Designing a minibinder against a putative nitroreductase

The site on this putative NAD(P)H nitroreductase from Micrococcales posed a problem of charge and shape. It was crowded with lysines and arginines, whose tips are positive but whose long stems are greasy, and its hydrophobic residues lay scattered among them. A binder had to accommodate both kinds of surface across helices, strands and loops.

Target sequence: MSEYGGPAYRALRRRRSHSKVTEEAPSREELEAYVAAMASVSDHSRMRPWRIIELRGKDRKKLAKGLAKASGEDRGKYIAKMTRAPLVLVIVVSPGDTRKVPLWEQEAVASGVAHLLGLLLHESGWGSIWKSGTHTRSKAVRKALGVRKPEYLLGWLHVGGIPERDRAEKPRKPLDLSRHLSGPG

Starting binder, 91 residues: MSEDDRLFDRAQAFYLRNMARAAALERRADATGDPAERARLRALAALNYYLAEFGGGGNGKISLDDSDFRTSSDDDSVDEDLRTIRDFLAQ

This is the structural model for those sequences.
């Protein structure tokens, strides 16, 4: 354990994406607490240009059908991909006035929410993975979820319990710090 | 029950069955003292995890196309499962 940092540092170091999860999921009550914590995300004038769509049970088919329509591929493929997690959280950018705050800055806030939500989920013992793809911003996927312009999707989190095999810590490949931190010049 | 509901239930059952089989095979691998048996059981577990990730699309087909489902790439479990399977089959 590092001499530096506290709970947040340790949570970030331990966090991993989990493409395979168990049948358990946070309750609606737990999810509400996690989403409420996002009030603390850095933002412009508390614009909060984001929202989360919760998909459980057969509601996950809505996303699968949108993807199938957008791609022209078989529904069975996408239905199978959407059964892996008991909970799917769709990340939506809900833009406010783009003359005051450019869209890219608003999207950055929504992206921060997605990352911090994944961190909170992992700290709480849940596995998650952020998915996107070629058709994430398609009209078919947006309409399948009842999302209207100017809103759009940043993808979705698959959420469930962490399988036993994945609870052990695994080493990470370290960053090459010279590529990621420097002075000016 | 609709066609889509039937496909959903079958895909979910397929996923959960493969996850359960893999977990059971890993517990057996952890319990054996025989290195050859352990290697075989871990390879079978890896195969079941792979099928859970890529199977279940109906008619028994495995979907290998992942272009519509990009991830932030810090989950290396699929590559590890494939390596385990390849290493065992090469023996």
């Amino acid at each position: 354990m590092s001499e530096y940092g506290g709970p947040a540092y340790r949570a970030l170091r331990r966090r991993r994406s989990h493409s395979k999860v168990t049948e358990e999921a946070p309750s609606r009550e737990e999810l509400e607490a996690y989403v409420a914590a996002m009030a603390s995300v850095s933002d412009h004038s508390r614009m909060r240009p984001w929202r989360i769509i919760e998909l459980r049970g057969k509601d996950r088919k809505k996303l699968a059908k949108g993807l199938a329509k957008a791609s022209g591929e078989d529904r069975g493929k996408y239905i199978a991909k959407m059964t892996r997690a008991p909970l799917v959280l769709v990340i939506v950018v809900s833009p406010g006035d783009t003359r005051k705050v450019p869209l890219w800055e608003q999207e950055a806030v929504a992206s921060g929410v997605a990352h911090l939500l994944g961190l909170l989920l992992h700290e709480s013992g849940w596995g998650s993975i952020w998915k996107s793809g070629t058709h994430t911003r398609s009209k078919a996927v947006r309409k399948a979820l009842g999302v209207r312009k100017p809103e759009y999707l940043l993808g979705w989190l698959h959420v469930g319990g962490i399988p036993e095999r994945d609870r052990a810590e695994k080493p990470r490949k370290p960053l090459d710090l010279s590529r990621h931190l420097s002075g000016p010049g | 029950m609709s066609e889509d509901d039937r496909l959903f239930d079958r895909a979910q059952a397929f996923y959960l069955r493969n996850m359960a089989r893999a977990a059971a095979l890993e517990r057996r691998a952890d319990a054996t003292g025989d290195p050859a048996e352990r290697a075989r059981l871990r390879a079978l577990a890896a195969l079941n995890y792979y099928l859970a990730e890529f199977g279940g699309g109906g008619n028994g087909k495995i979907s290998l196309d992942d272009s519509d489902f990009r991830t932030s790439s810090d989950d290396d479990s699929v590559d590890e499962d494939l390596r385990t399977i390849r290493d065992f089959l090469a023996q």

All structures and effects on binding here were computed, not measured, and may be mistaken. Each mutant was built on the running best and compared with it.

1. The first mutant combined Q12A, M19R and R70Y. In the binder's first helix, Gln12 lay against target Thr83, and Met19 against target Lys20 and Pro163; Arg70, in its loop, made a backbone hydrogen bond with target Ser132. The mutant ranked lower and had no reliable pose. An arginine beside target Lys20 may have been repelled, but no mutation was tested alone.

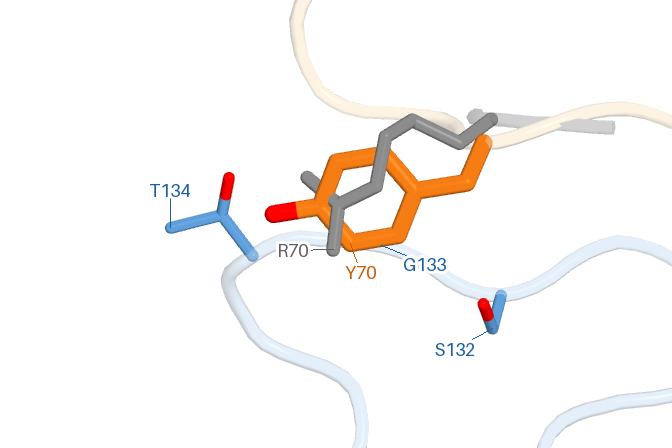
R70Y beside target Ser132, Gly133 and Thr134, with the old side chain in gray, the new one in orange and target residues in blue. Dashes in these pictures mark polar contacts in a single prediction; some don't hold up in repeat predictions, and the text doesn't count them.

2. D5E lengthened a first-helix acid paired with target Lys61, and V78Y enlarged a third-helix residue that only grazed target Lys20. Predicted affinity fell. The glutamate kept the salt bridge, the tyrosine still made little contact, and new interactions appeared elsewhere, so the contacts did not explain the decline.

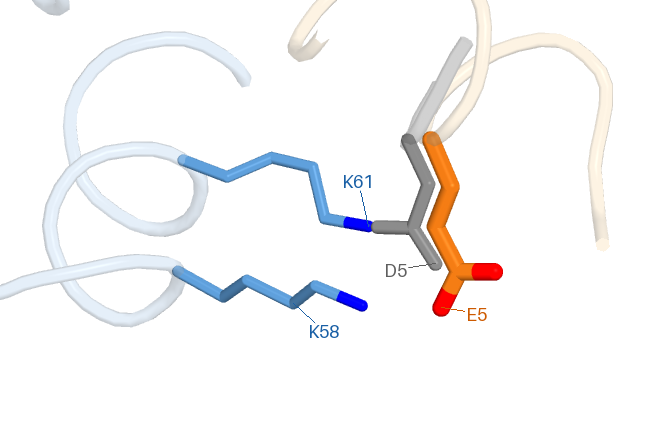
D5E with target Lys58 and Lys61.

3. L7F, Y15L and F54I came together. Binder Leu7 rested on target Ile79, Tyr15 lay along target Arg84 and hydrogen-bonded to the backbone of Val21, and Phe54 brushed that same arginine. The mutant was predicted to bind far more weakly, with no dependable placement. Leucine cannot supply the tyrosine's hydrogen bond, which was one plausible cause.

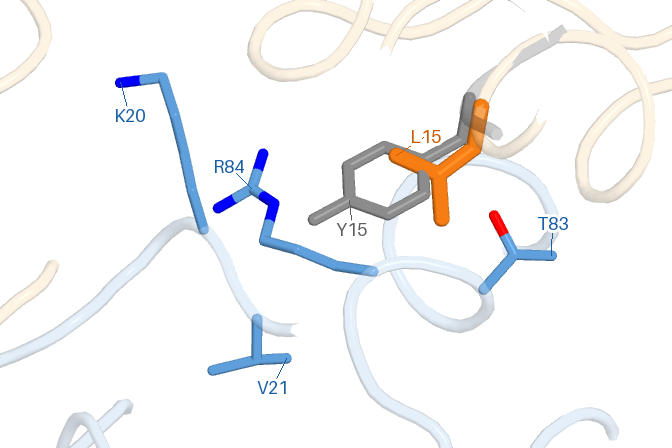
Y15L among target Lys20, Val21, Thr83 and Arg84.

4. A11I enlarged a first-helix alanine facing target Ala80, while Y49D replaced a second-helix ring lying against target Lys20 and Arg165. The pair was predicted to diminish binding, and the pose became uncertain. Isoleucine may have crowded a close approach, or aspartate, despite its suitable charge, may have been too short to replace the ring's packing.

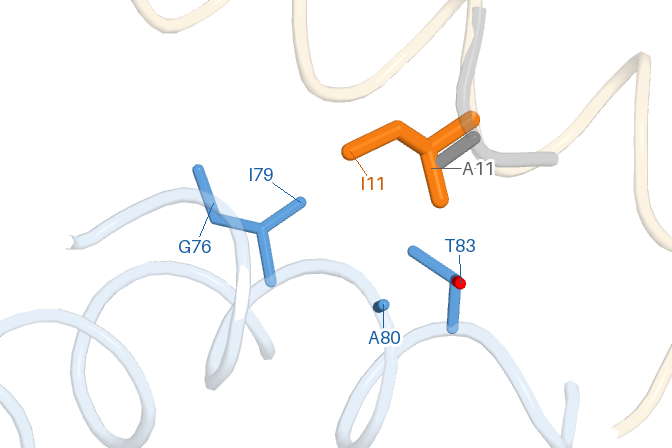
A11I facing target Gly76, Ile79, Ala80 and Thr83.

5. Next came L16F, S63A and F69L. Binder Leu16 touched target Glu23, and Ser63 skimmed target Lys77 and Lys81. Phe69, in the loop, nestled among target Leu67, Lys81, Met82, Lys131, Trp156 and His158. Predicted affinity was essentially unchanged. Ala63 made no lasting contact, Leu69 settled for target Tyr78, Lys81 and Trp156, and Phe16 additionally reached target Thr22. Either the pocket tolerated a smaller hydrophobe or gains and losses cancelled.

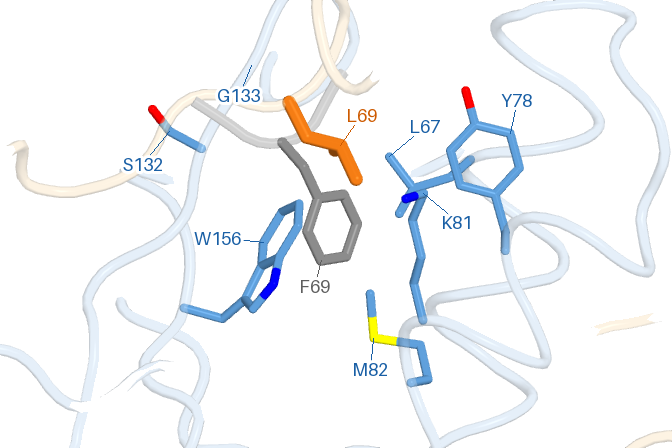
F69L with target Leu67, Tyr78, Lys81, Met82, Ser132, Gly133 and Trp156.

6. This mutant carried F8V, A11Y and D66Y. Binder Phe8 was wedged among target Lys58, Arg60, Lys61, Ile79 and Thr83, Ala11 faced target Ala80, and the loop's Asp66 paired with target Lys81. It ranked much lower and could not be placed with confidence. Lost packing, crowding and a lost charge were all plausible causes. Both larger residues tried at position 11 had now accompanied a decline, though neither in isolation.

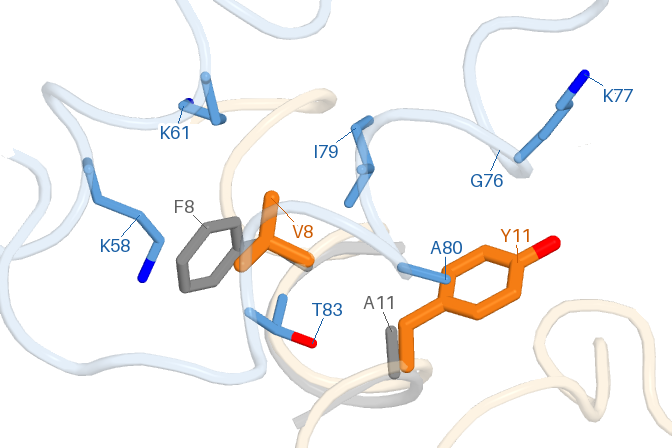
F8V and A11Y laid onto the earlier design's pose, with target Lys58, Lys61, Gly76, Lys77, Ile79, Ala80 and Thr83.

7. Y49H alone exchanged the binder ring lying against target Lys20 and Arg165 for a smaller one. The ranking stayed about level. Histidine kept both contacts and added a hydrogen bond to the arginine. Taken with the aspartate mutant, this suggested that a ring against the basic side chains was useful here, and that it need not be tyrosine.

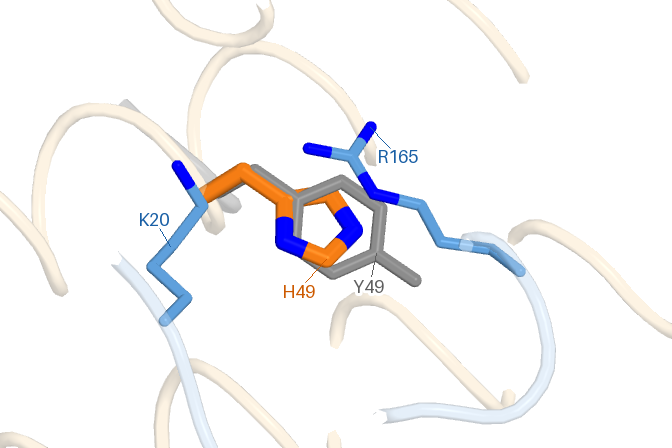
Y49H beside target Lys20 and Arg165.

8. Y15E replaced the binder tyrosine that engaged target Val21 and Arg84, and G57Y enlarged a loop glycine lying near target Asp74, Gly76, Lys77 and Ala80. Predicted affinity fell sharply, and no trustworthy pose emerged. As with leucine at position 15, losing the ring and its hydroxyl may have been costly, although a bulky residue at 57 could also have clashed or strained the loop.

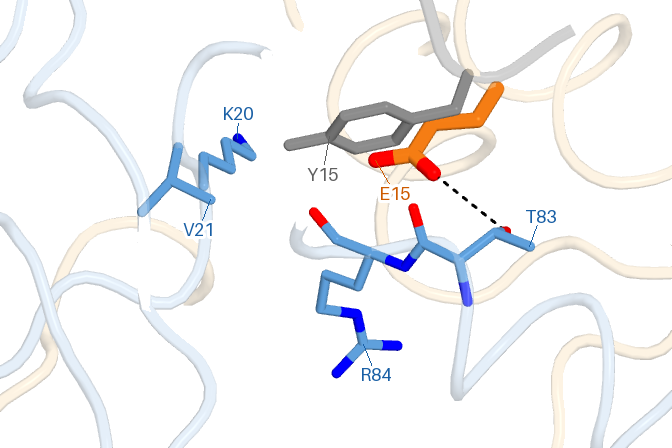
Y15E with target Lys20, Val21, Thr83 and Arg84.

9. E53F, R70L and D74R were combined. Glu53, in the binder's second helix, bonded to target Ser19, Lys20 and Arg84. In the loop, Arg70 met target Ser132 and Gly133, while Asp74 paired with target Arg15 and Arg172 and hydrogen-bonded to Ser17. The mutant was predicted to bind more weakly. Phe53 lay against its predecessor's partners, but Leu70 lost the backbone hydrogen bond and Arg74 found no stable partner. Putting a positive charge near target arginines was a likely liability.

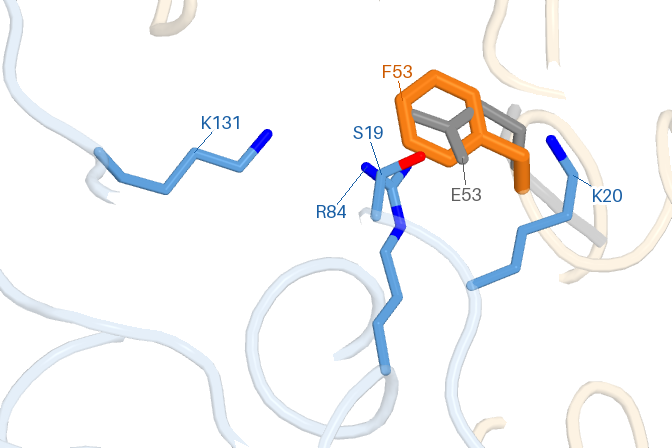
E53F among target Ser19, Lys20, Arg84 and Lys131.

10. L16Y changed the binder leucine on target Glu23, and D74Y replaced the aspartate bound to target Arg15, Ser17 and Arg172. This mutant ranked about the same. Tyr16 extended to target Thr22, and Tyr74 kept only a faint contact with target Ser17. The aspartate's salt bridges thus seemed dispensable, unless new contacts compensated, among them a hydrogen bond from binder Arg70 to target Thr134.

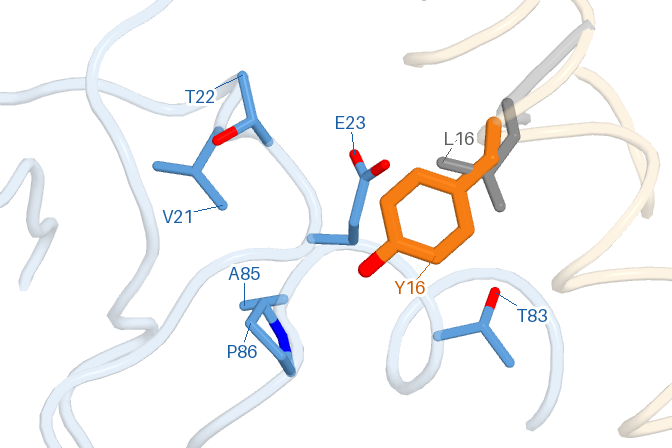
L16Y near target Val21, Thr22, Glu23, Thr83, Ala85 and Pro86.

11. Q12E turned the first-helix amide resting on target Thr83 into an acid. It was predicted to boost binding and became the running best. Glutamate kept the packing and formed a salt bridge with target Arg60. The likely benefit was a complementary charge added with almost no change of shape.

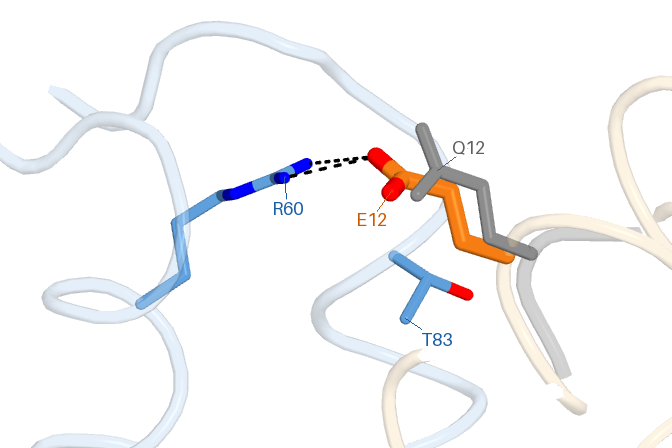
Q12E with target Arg60 and Thr83.

12. E53Y and V78T were added to that design. Binder Glu53 was then hydrogen-bonded to target Ser19 and paired with target Lys20 and Arg84, while Val78 scarcely reached the lysine. Predicted affinity rose, and both mutations were carried forward. Tyr53 lay against all the glutamate's partners, kept the backbone bond to target Arg84, and added hydrogen bonds to it and to target Lys131. Thr78 hydrogen-bonded to target Lys20. Packing combined with hydroxyl bonds apparently outweighed the lost salt bridges. The earlier phenylalanine at 53 lacked that hydroxyl, but neither ring was tested alone.

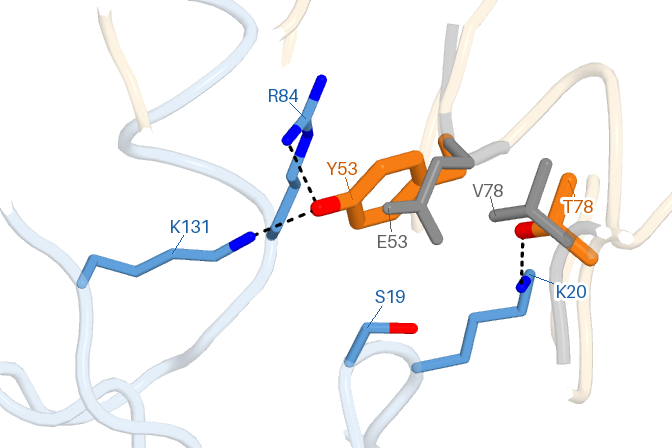
E53Y and V78T with target Ser19, Lys20, Arg84 and Lys131.

13. S73D put an acid at a binder loop position that had no consistent target contact. Predicted affinity held steady, and the mutation was not kept. The aspartate merely grazed target Ile129, suggesting that negative charge did little without a basic partner in reach.

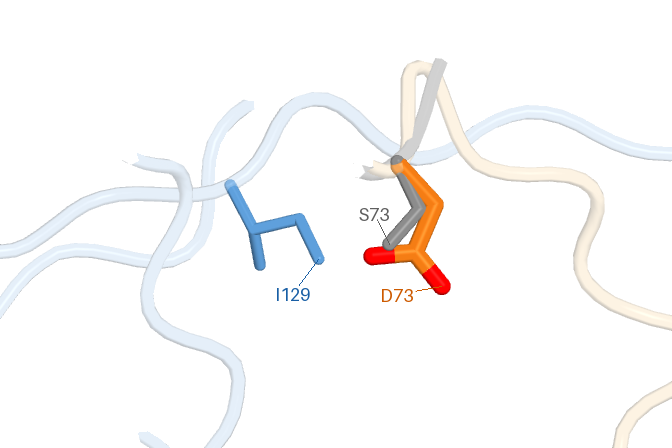
S73D near target Ile129.

14. S2N and D4N altered the binder's amino-terminal end, where Ser2 lay just within reach of target Lys61 and Asp4 formed salt bridges with target Lys65 and Arg75. They were predicted to diminish binding greatly, leaving no convincing pose. Asparagine keeps aspartate's shape but not its charge, so the lost salt bridges were the likelier cause, though S2N could have contributed.

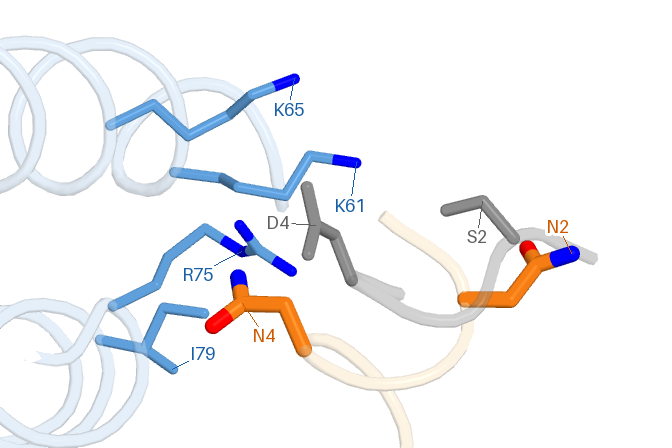
D4N and S2N laid onto the earlier design's pose, with target Lys61, Lys65, Arg75 and Ile79.

15. S63D, D68P and D76P were introduced together. In the binder's loop, Ser63 had no regular partner, and Asp68 bonded to target Lys77 and Tyr78 but sat near the like-charged target Glu73. Asp76, in the third helix, just reached target Lys170. The mutant ranked higher and became the running best. Asp63 paired with target Lys81, which binder Asp66 released. Pro68 fitted against target Tyr78, Gly133, Thr134 and His135, with a backbone hydrogen bond to Gly133, while Pro76 only brushed target Arg16. Relieved repulsion, added packing and a stiffer backbone may each have helped.

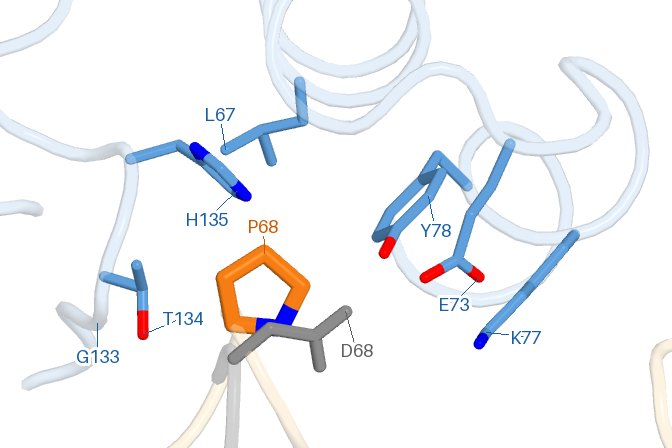
D68P with target Leu67, Glu73, Lys77, Tyr78, Gly133, Thr134 and His135.

That mutant was the best overall. Carrying Q12E, E53Y, S63D, D68P, D76P and V78T, it ranked far above the start and had a confidently modelled interface.

Final binder: MSEDDRLFDRAEAFYLRNMARAAALERRADATGDPAERARLRALAALNYYLAYFGGGGNGKIDLDDSPFRTSSDDPSTDEDLRTIRDFLAQ

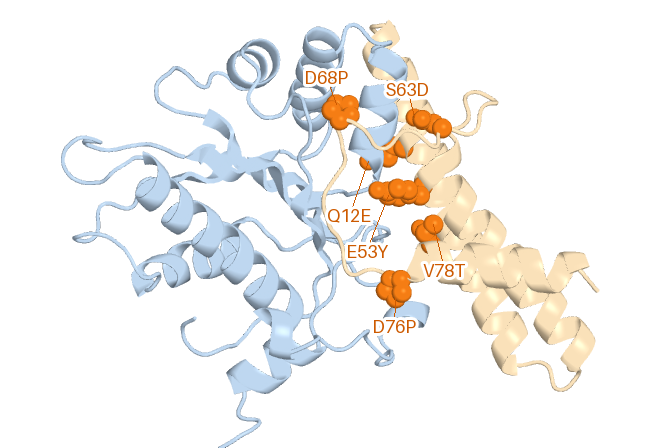
The final complex, with the target pale blue, the binder pale orange and side chains that differ from the start as orange spheres.

The predictions favored acids aimed at particular basic residues: binder Asp4 at target Lys65 and Arg75, Asp63 at target Lys81 and, best isolated, Glu12 at target Arg60. They also favored rings along lysine and arginine side chains, with phenylalanine at binder position 8, tyrosine at 15 and 53, and tyrosine or histidine at 49. The best design had a small hydroxyl residue at 78, and in the loop a proline at 68 and a hydrophobe at 69. Most of these preferences rested on combined mutations. The same evidence argued against bulk at 11 or 57, neutralizing Asp4, stripping the rings from 8, 15 or 49, and placing arginine at 19 or 74, opposite the target's own positive charges.